# Side-chain changes in a minibinder against an archaeal URO-D domain protein

A helical isoleucine, touched by three side chains of the starting binder, marks this site on an archaeal uroporphyrinogen decarboxylase (URO-D) domain-containing protein.

Target sequence: MSPRDRLLRSLACKEVDRPAVAGMTTAATTELMDYCGAAWPEVHTNAKLMTKLGLAMYPFVGLESCRIPYCLTYEVEALGCKVDLGKKNSTPMVKSNPFYDRIDEDLVLPKREEVATLARNKVILDAARDMKAEAGDMLPTIVGVTGPFTIAGHLVGVDNLLLWIITEPEKAHKIVKFAAEYERMWLQEVEKLHIDLIQMSEPSASWDMINPDWFDEFAGPYVKRAFSGLEDTKKVLHICGNMVPMLEQMIATGADGLSIEEKSDPYKAVEIVDGRAALVGNVGVVKPLLQGTPEEVRQAALRSVDAGFNIISAGCGLSALIKKENLQAMVDAVKSLPPRRR

Starting minibinder sequence: MLDEVLEIIIEVLEDYGASKELIDDVREVFSRLIKHHEKEHGSDIEEKRKFSRSLLKMLYKVLEKMKVDEDPEEVVDDIEEKVDELFDEFS

Modelled complex:
Amino acid sequence: MSPRDRLLRSLACKEVDRPAVAGMTTAATTELMDYCGAAWPEVHTNAKLMTKLGLAMYPFVGLESCRIPYCLTYEVEALGCKVDLGKKNSTPMVKSNPFYDRIDEDLVLPKREEVATLARNKVILDAARDMKAEAGDMLPTIVGVTGPFTIAGHLVGVDNLLLWIITEPEKAHKIVKFAAEYERMWLQEVEKLHIDLIQMSEPSASWDMINPDWFDEFAGPYVKRAFSGLEDTKKVLHICGNMVPMLEQMIATGADGLSIEEKSDPYKAVEIVDGRAALVGNVGVVKPLLQGTPEEVRQAALRSVDAGFNIISAGCGLSALIKKENLQAMVDAVKSLPPRRR
Amino acid sequence: MLDEVLEIIIEVLEDYGASKELIDDVREVFSRLIKHHEKEHGSDIEEKRKFSRSLLKMLYKVLEKMKVDEDPEEVVDDIEEKVDELFDEFS
Repeated sequence: MSPRDRLLRSLACKEVDRPAVAGMTTAATTELMDYCGAAWPEVHTNAKLMTKLGLAMYPFVGLESCRIPYCLTYEVEALGCKVDLGKKNSTPMVKSNPFYDRIDEDLVLPKREEVATLARNKVILDAARDMKAEAGDMLPTIVGVTGPFTIAGHLVGVDNLLLWIITEPEKAHKIVKFAAEYERMWLQEVEKLHIDLIQMSEPSASWDMINPDWFDEFAGPYVKRAFSGLEDTKKVLHICGNMVPMLEQMIATGADGLSIEEKSDPYKAVEIVDGRAALVGNVGVVKPLLQGTPEEVRQAALRSVDAGFNIISAGCGLSALIKKENLQAMVDAVKSLPPRRR
Repeated sequence: MLDEVLEIIIEVLEDYGASKELIDDVREVFSRLIKHHEKEHGSDIEEKRKFSRSLLKMLYKVLEKMKVDEDPEEVVDDIEEKVDELFDEFS
């Protein structure tokens, strides 16, 4: 069973020889960059370098995926946010919220035919094509995208968006809807790639930020709207924090898989989701991947397996300082499992 | 500190006749923002003072939504002095 076949079957909650082990969220480290000769920040704007880094985890530690890009900023850059691309050891950061003062204007979406070339979009599309051409028969190809609630938060400021939920809900709906329509058009471009899946990140819609009722009104319907840009491409929704109280909300978006971190109890998550979506995660990024020992990492990976997770991964985007030996320990723990009999 | 600022804000809203529903919503939003800020900045007192000014800007917007007779800017200015004194006592 190829890594690609294993991941797609795991995502469909079908029988596999063992769980997939993948880089579902941002999956790069400075050691990986040194290994392959492609590093941040140059990777973010260069399709050949992005392809090189996106392919590197499999030969580096045996991680069974190819994933690009490495930020939650490129959609909002296309919509006019200023972005600091960061350094070798840090990811890009949004530096402006240009729609706050413009919320009362008619918000004009880019033309559908322009979407493929806005900001860094062409770099991502070119890298995804090259990655799929190089390894797509063997390895699943994954494009990371940002959810509409988080996009809206960058456009107006997340504090402002959250306040609008209670003071001016029509403005909150307006900006999240605008973000969802843009993301839908972007996903229509991604659909043309015929890659295996997208991984959507919605950190601003976590239970730390909004309650289930606000998710159901202001986030979930717009995530679902954005997903409607896809036909065949699979969808993994990632939300950090303790998402146990929000799992029903995540399922309702129509995601094929739910990616969660170690703050979500993995046994509780499996019980609640009950096969209605695949579960992805939930090995802790800070502990044990960054700060722990290889044995602690092995035990965390095996805990996710024992709970019933379909795809084993870091629970969130990797810290750039995570060492190879700890990534190797996670991969080896999953690959050393006996053939499935359960 | 930021929890004390929130209680000052809630008292103001009560004094100006905010509904129980609005007060509950403000408490939920503002407490989540405070927790989020504290995760990002820890115990840095100057970052907390700076964020307290952001909370007061948000209070201004809530008072505008309530359509109170008083000038929201005057209400916030009076509270800003109390908040500044709170942070001066701590530092």

That isoleucine, Ile166, lies alongside Asp159, Leu162, Leu163 and Thr167, while a loop from Trp207 to Asn211 and the helical Trp214 extend the site. The 91-residue binder covers this surface with its second and third helices. Residues numbered 100 or above belong to the target, and the rest to the binder.

All structures and binding effects described here come from computation rather than experiment. Each mutant is made from, and compared with, the best design so far, called the incumbent.

## K61R

The K61R mutant looks like an improvement in predicted binding and becomes the incumbent. Lys61, on the binder's third helix, rests against target Leu163. Arginine keeps that contact and adds a hydrogen bond to target Tyr100, plausibly because its guanidinium group reaches farther and offers more donors.

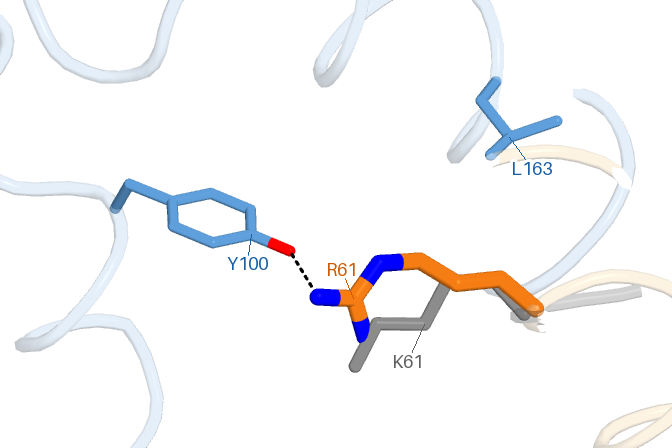
K61R beside Tyr100 and Leu163, with the old side chain in gray, the new one in orange and target residues in blue. These views use one predicted model apiece and draw its polar contacts as dashes; the text goes by what most predictions agree on, which may be fewer bonds.

## E28D and V62T

With E28D and V62T, the binder is predicted to bind far less avidly, and the incumbent stands. Binder Glu28 hydrogen-bonds to Asn211 and lies against Trp214, while Val62 only grazes Leu163 and Thr167. The mutant cannot be placed reliably. Aspartate may fall short of Asn211, or threonine may be too polar, but the two effects are not separated.

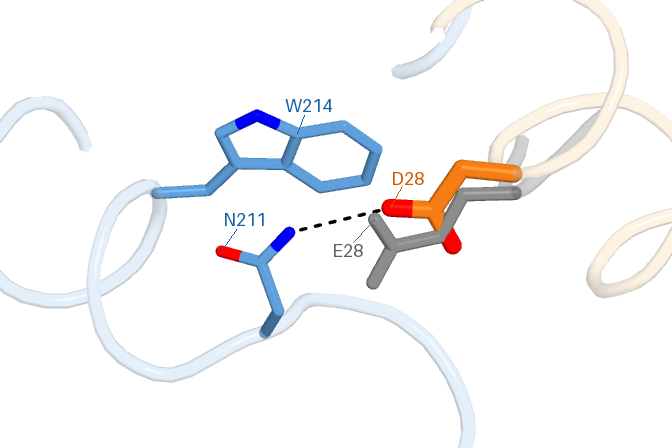
E28D with target Asn211 and Trp214.

## D25F

The computed change in binding for D25F is a large decrease, and the mutation is dropped. Binder Asp25 touches Ile166, so a hydrophobic replacement might seem suitable, yet no dependable binding mode remains. The phenyl ring may simply be too bulky here.

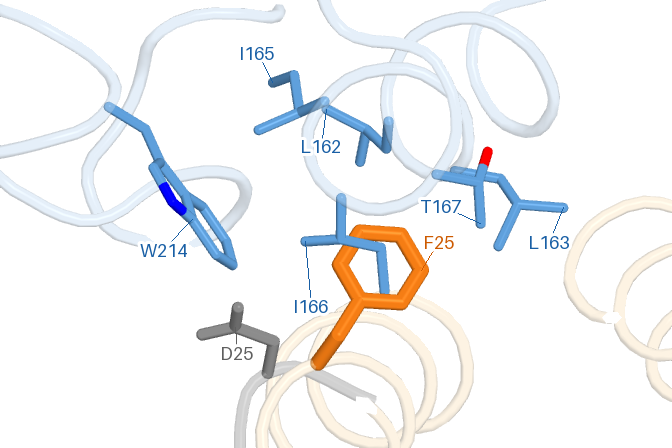
D25F overlaid on the earlier design's pose, near target Leu162, Ile166 and Trp214.

## V29F, R61V and K65Q

Predicted binding strength for the V29F, R61V and K65Q mutant is far below that of the incumbent, which is retained. Binder Val29 nestles among Leu162, Ile166 and Trp214, Arg61 bonds to Tyr100, and Lys65 bonds to the Thr167 backbone. No credible complex emerges for the mutant. Phenylalanine could overfill the hydrophobic patch, and the two shorter side chains could forfeit those hydrogen bonds.

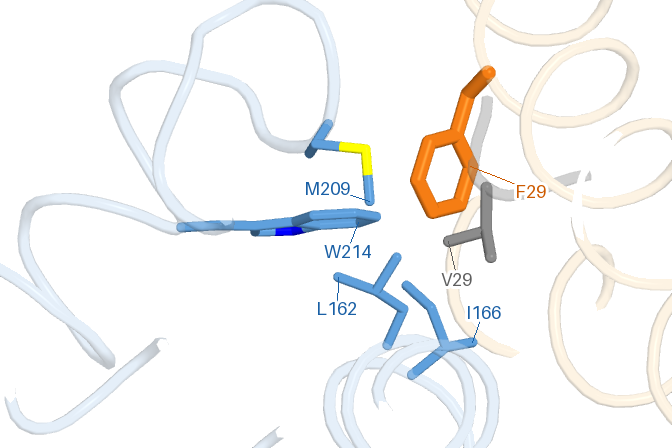
V29F among target Leu162, Ile166, Met209 and Trp214.

## D25F, F30W and K65W

Combining D25F, F30W and K65W probably makes binding much looser, as modelled, and none is kept. The original binder residues touch Ile166, Leu163 and Thr167, respectively. With three larger aromatics, the binder's position becomes uncertain. D25F alone is similarly damaging, so little can be concluded about either tryptophan.

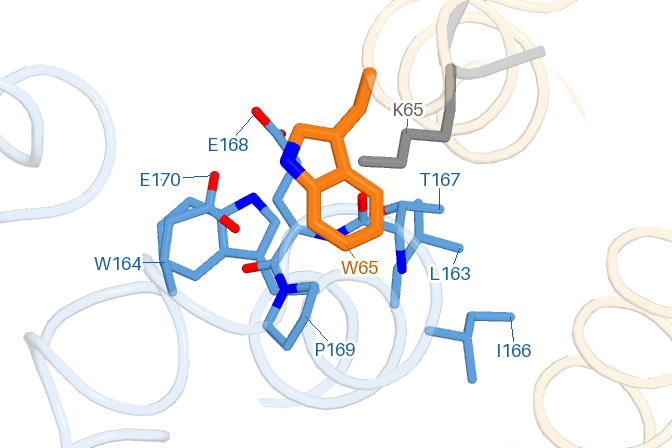
K65W overlaid on the earlier design's pose, near target Ile166, Thr167 and Glu168.

## R61T

The R61T mutant looks like a step backward in predicted binding, so Arg61 stays. Threonine still contacts target Leu163 and also touches Thr167, but the hydrogen bond to Tyr100 disappears. Together with K61R, this suggests that polar reach matters more here than extra packing.

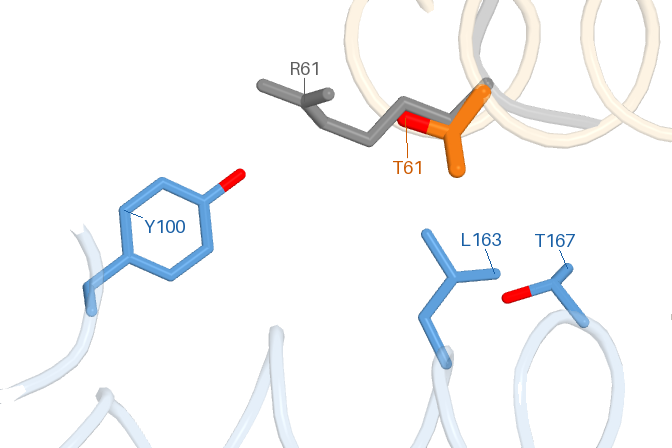
R61T with target Tyr100, Leu163 and Thr167.

## L33E

With L33E, the binder is expected to hold the target far less avidly, and the incumbent is unchanged. Binder Leu33 lies against Asp159 and Leu162, whereas the mutant finds no well-defined placement. A carboxylate here would probably be repelled by the aspartate and poorly solvated beside the leucine.

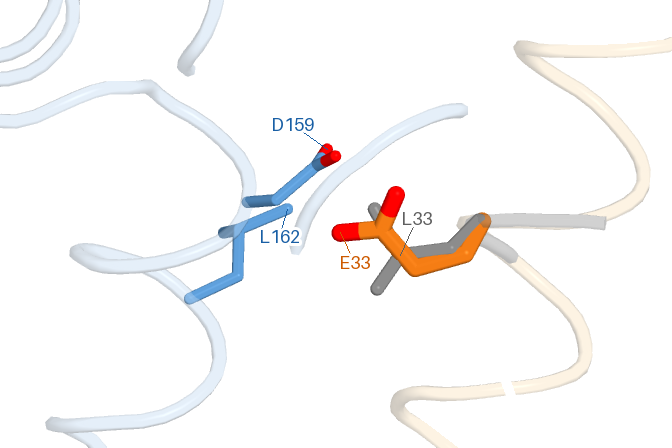
L33E with target Asp159 and Leu162.

## M58I

For M58I, the predicted effect is a large decrease in binding, and methionine is retained. Binder Met58 contacts Asp159 and Leu163, but the mutant's contacts cannot be assigned with confidence. Shorter, β-branched isoleucine may be unable to fit where a flexible, unbranched chain does.

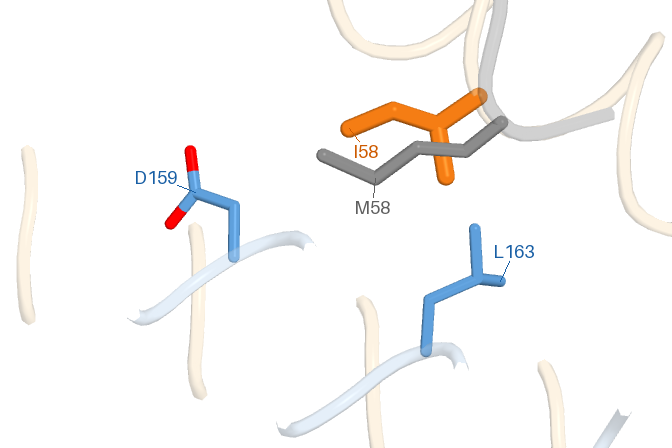
M58I with target Asp159 and Leu163.

## R32Q and L33E

Modelled binding for the R32Q and L33E mutant seems far weaker than for the incumbent, and both mutations are discarded. Binder Arg32 hydrogen-bonds to the Trp207 backbone and leans on Met209, while Leu33 meets Asp159 and Leu162. The mutant has no convincing arrangement on the target. L33E alone does as much, leaving the effect of glutamine unknown.

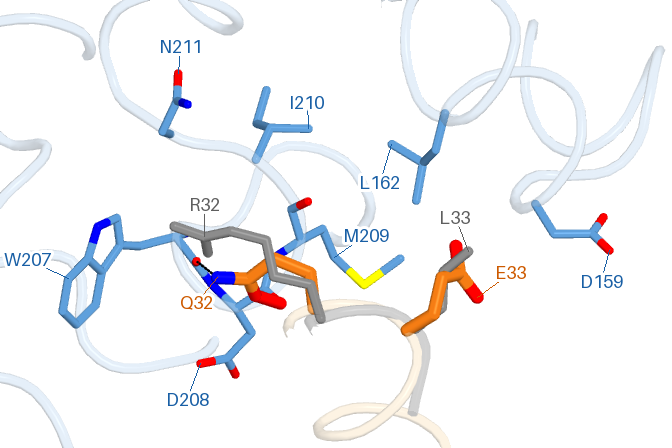
R32Q and L33E near target Asp159, Leu162, Trp207 and Met209.

## L33I and H41Y

The L33I and H41Y mutant is predicted to bind more tightly than the incumbent and replaces it. Binder Ile33 touches Asp159 and Leu162 just as leucine does, and neither histidine nor tyrosine at position 41 makes a lasting target contact. The contacts do not explain the gain, and neither mutation can be credited alone.

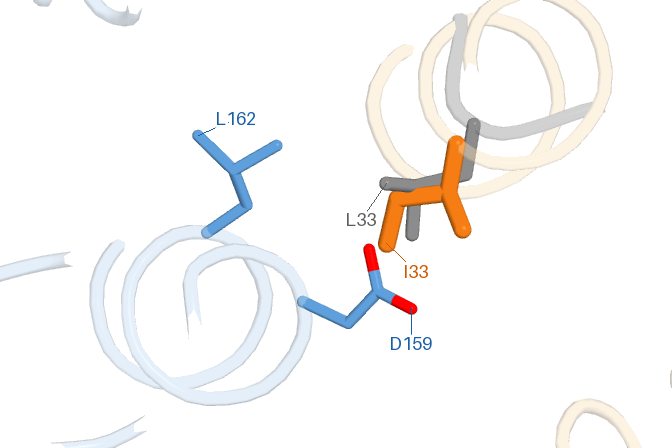
L33I with target Asp159 and Leu162.

## E47K, M58K and M66R

The E47K, M58K and M66R mutant looks like an improvement in computed binding, and all three mutations are carried forward. Binder Lys58 preserves methionine's contacts with Asp159 and Leu163 and adds a salt bridge to Asp159. Arg66 hydrogen-bonds to the Ile166 backbone, where Met66 has no steady contact. Position 47 has no consistent target partner before or after.

Elsewhere, binder Val62 settles against Ile166 and Thr167, while packing is lost between Glu28 and Asn211, Ile33 and Leu162, and Arg61 and Tyr100. The new polar contacts plausibly outweigh these losses, although their separate contributions are unresolved.

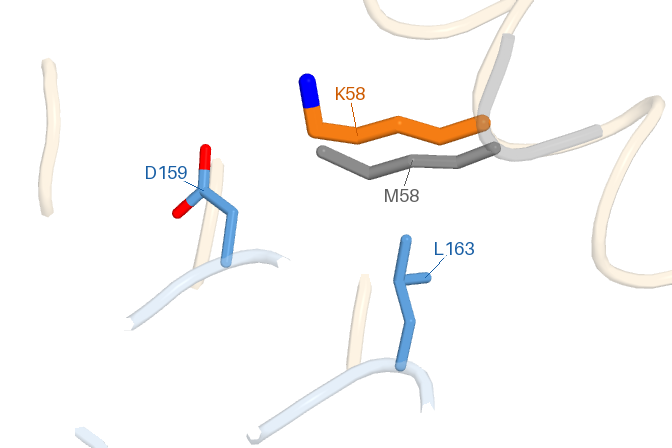
M58K with target Asp159 and Leu163.

## V29A, I33L and K58I

With V29A, I33L and K58I, the binder is predicted to bind far less avidly, and the incumbent holds. No trustworthy complex results. Alanine would underfill the space among target Leu162, Ile166 and Trp214, while Ile58, already unfavorable alone, cannot keep the Asp159 salt bridge. Leu33 is accommodated in earlier designs and is a less likely cause.

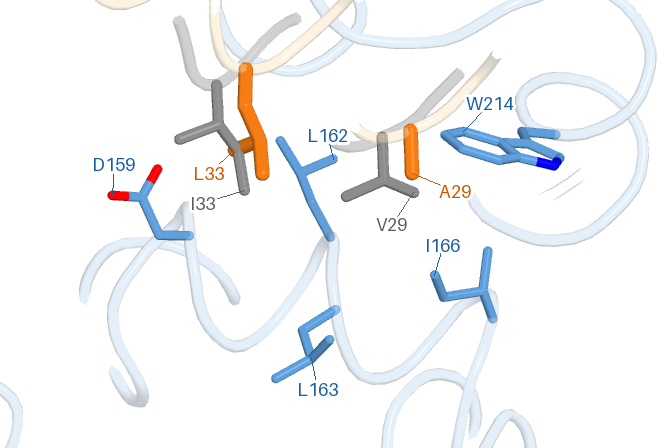
V29A and I33L near target Asp159, Leu162, Ile166 and Trp214.

## V29E, V62I and R66V

The computed change for V29E, V62I and R66V is a steep fall in binding, and the mutant is set aside. Its orientation on the target is unresolved. Glutamate would put a charge into the hydrophobic surroundings of binder Val29, Ile62 might crowd Ile166 and Thr167, and Val66 cannot reproduce arginine's bond to the target backbone.

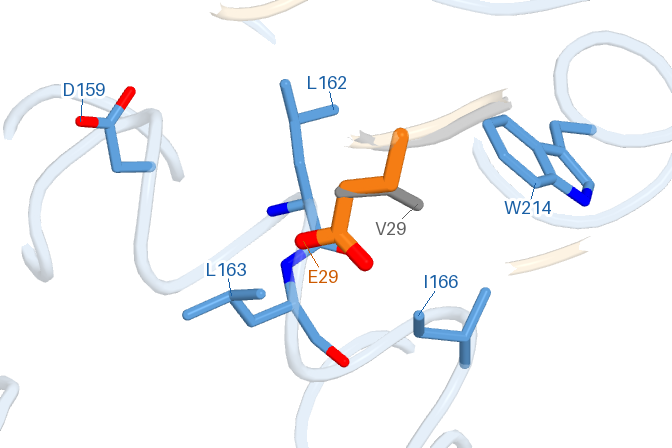
V29E overlaid on the earlier design's pose, near target Leu162, Ile166 and Trp214.

## R32L

Predicted binding strength for R32L is lower than for the incumbent, so arginine remains. Binder Arg32 bonds to the Trp207 backbone and runs along Asp208, Met209 and Ile210. Leucine instead touches Leu162 and Trp207 without the hydrogen bond. Binder His36 trades Met209 for Val158, Glu28 gains packing with Asn211, and Ile33 meets Leu163, apparently without making up for arginine's hold on the loop.

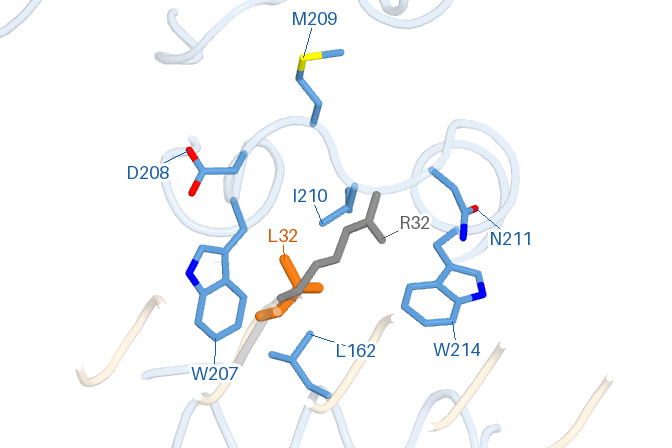
R32L with target Leu162, Trp214 and the Trp207 to Asn211 loop.

## R66E

R66E probably loosens binding, as modelled, and is not adopted. Glutamate cannot donate arginine's hydrogen bond to the target Ile166 backbone and only brushes that residue. Binder Val62 also loses its contact with Ile166, suggesting that Arg66 helps seat this part of the third helix.

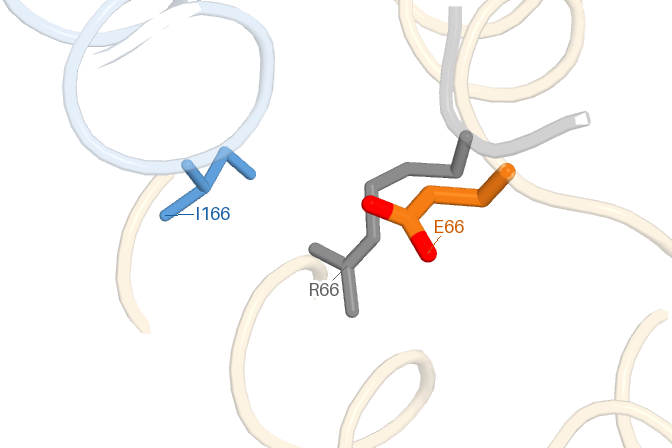
R66E with target Ile166.

## V62E, K65Y and R66E

The V62E, K65Y and R66E mutant looks like a large step backward in predicted binding and is rejected. In the incumbent, Val62 rests on Ile166 and Thr167, Lys65 forms a salt bridge with Glu168, and Arg66 bonds to the Ile166 backbone. The mutant lacks a reliable binding mode, perhaps because it removes positive charges and adds negative ones near target Glu168.

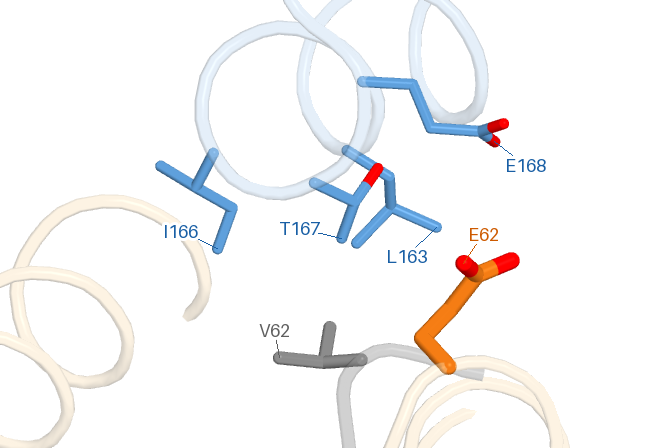
V62E overlaid on the earlier design's pose, near target Leu163, Ile166, Thr167 and Glu168.

## R32K and H37K

With R32K and H37K, the binder is expected to bind far less avidly, and the incumbent stays. Lys32 still touches Asp208 and Met209 but loses Ile210 and the Trp207 backbone bond. Binder His37 hydrogen-bonds to Asp159, whereas Lys37 makes no persistent contact. Packing of Lys58 against Asp159 and of His36 against Met209 also lapses, as does a bond from Arg61 to Asn160. Positive charge alone seems a poor substitute for hydrogen-bond geometry.

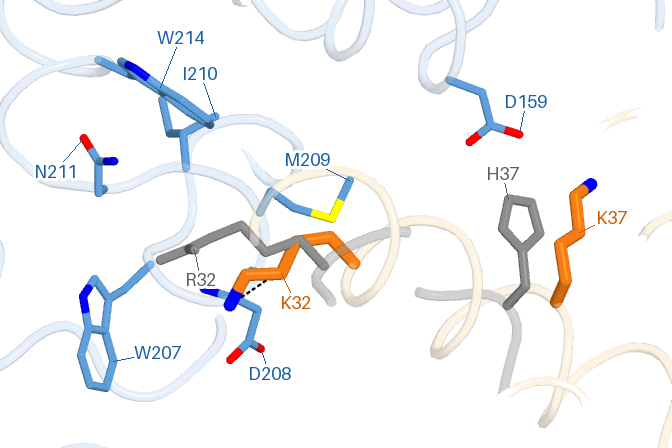
R32K and H37K near target Asp159, Trp207, Asp208 and Met209.

## K61R, L33I, H41Y, E47K, M58K and M66R together

The best design overall carries these six mutations. It is predicted to bind far better than the starting design, with a confidently modelled interface.

Final sequence: MLDEVLEIIIEVLEDYGASKELIDDVREVFSRIIKHHEKEYGSDIEKKRKFSRSLLKKLYRVLEKRKVDEDPEEVVDDIEEKVDELFDEFS

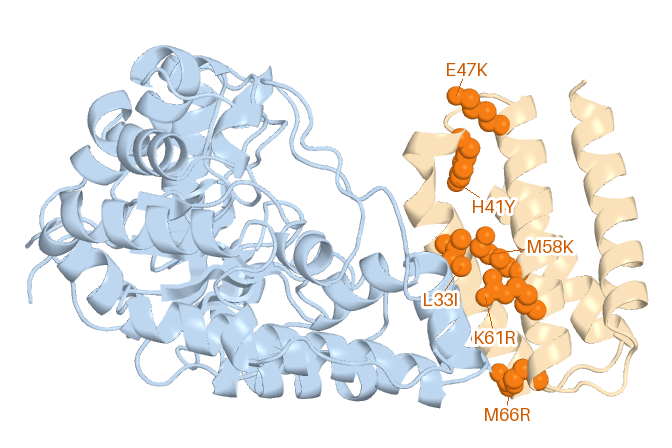
The whole final complex, with the target in pale blue, the binder in pale orange and side chains that differ from the start as orange spheres.

The predictions favor a compact hydrophobic center, with binder Val29, Phe30, Ile33 and Val62 covering the target surface around Leu162, Leu163, Ile166 and Trp214. Around it they favor hydrogen-bond donors and long cationic side chains: Arg32 and Arg66 for the backbones of Trp207 and Ile166, Arg61 for Tyr100 and Asn160, His37 and Lys58 for Asp159, and Lys65 for Glu168. Single mutations support the three arginines most directly.

The predictions disfavor a bulky ring at binder position 25, an acid at 33 or 66, leucine at 32, and short β-branched residues at 58 or 61. Keeping Glu28, Val29, His37, Val62 and Lys65 also appears prudent, although each is altered only alongside other mutations.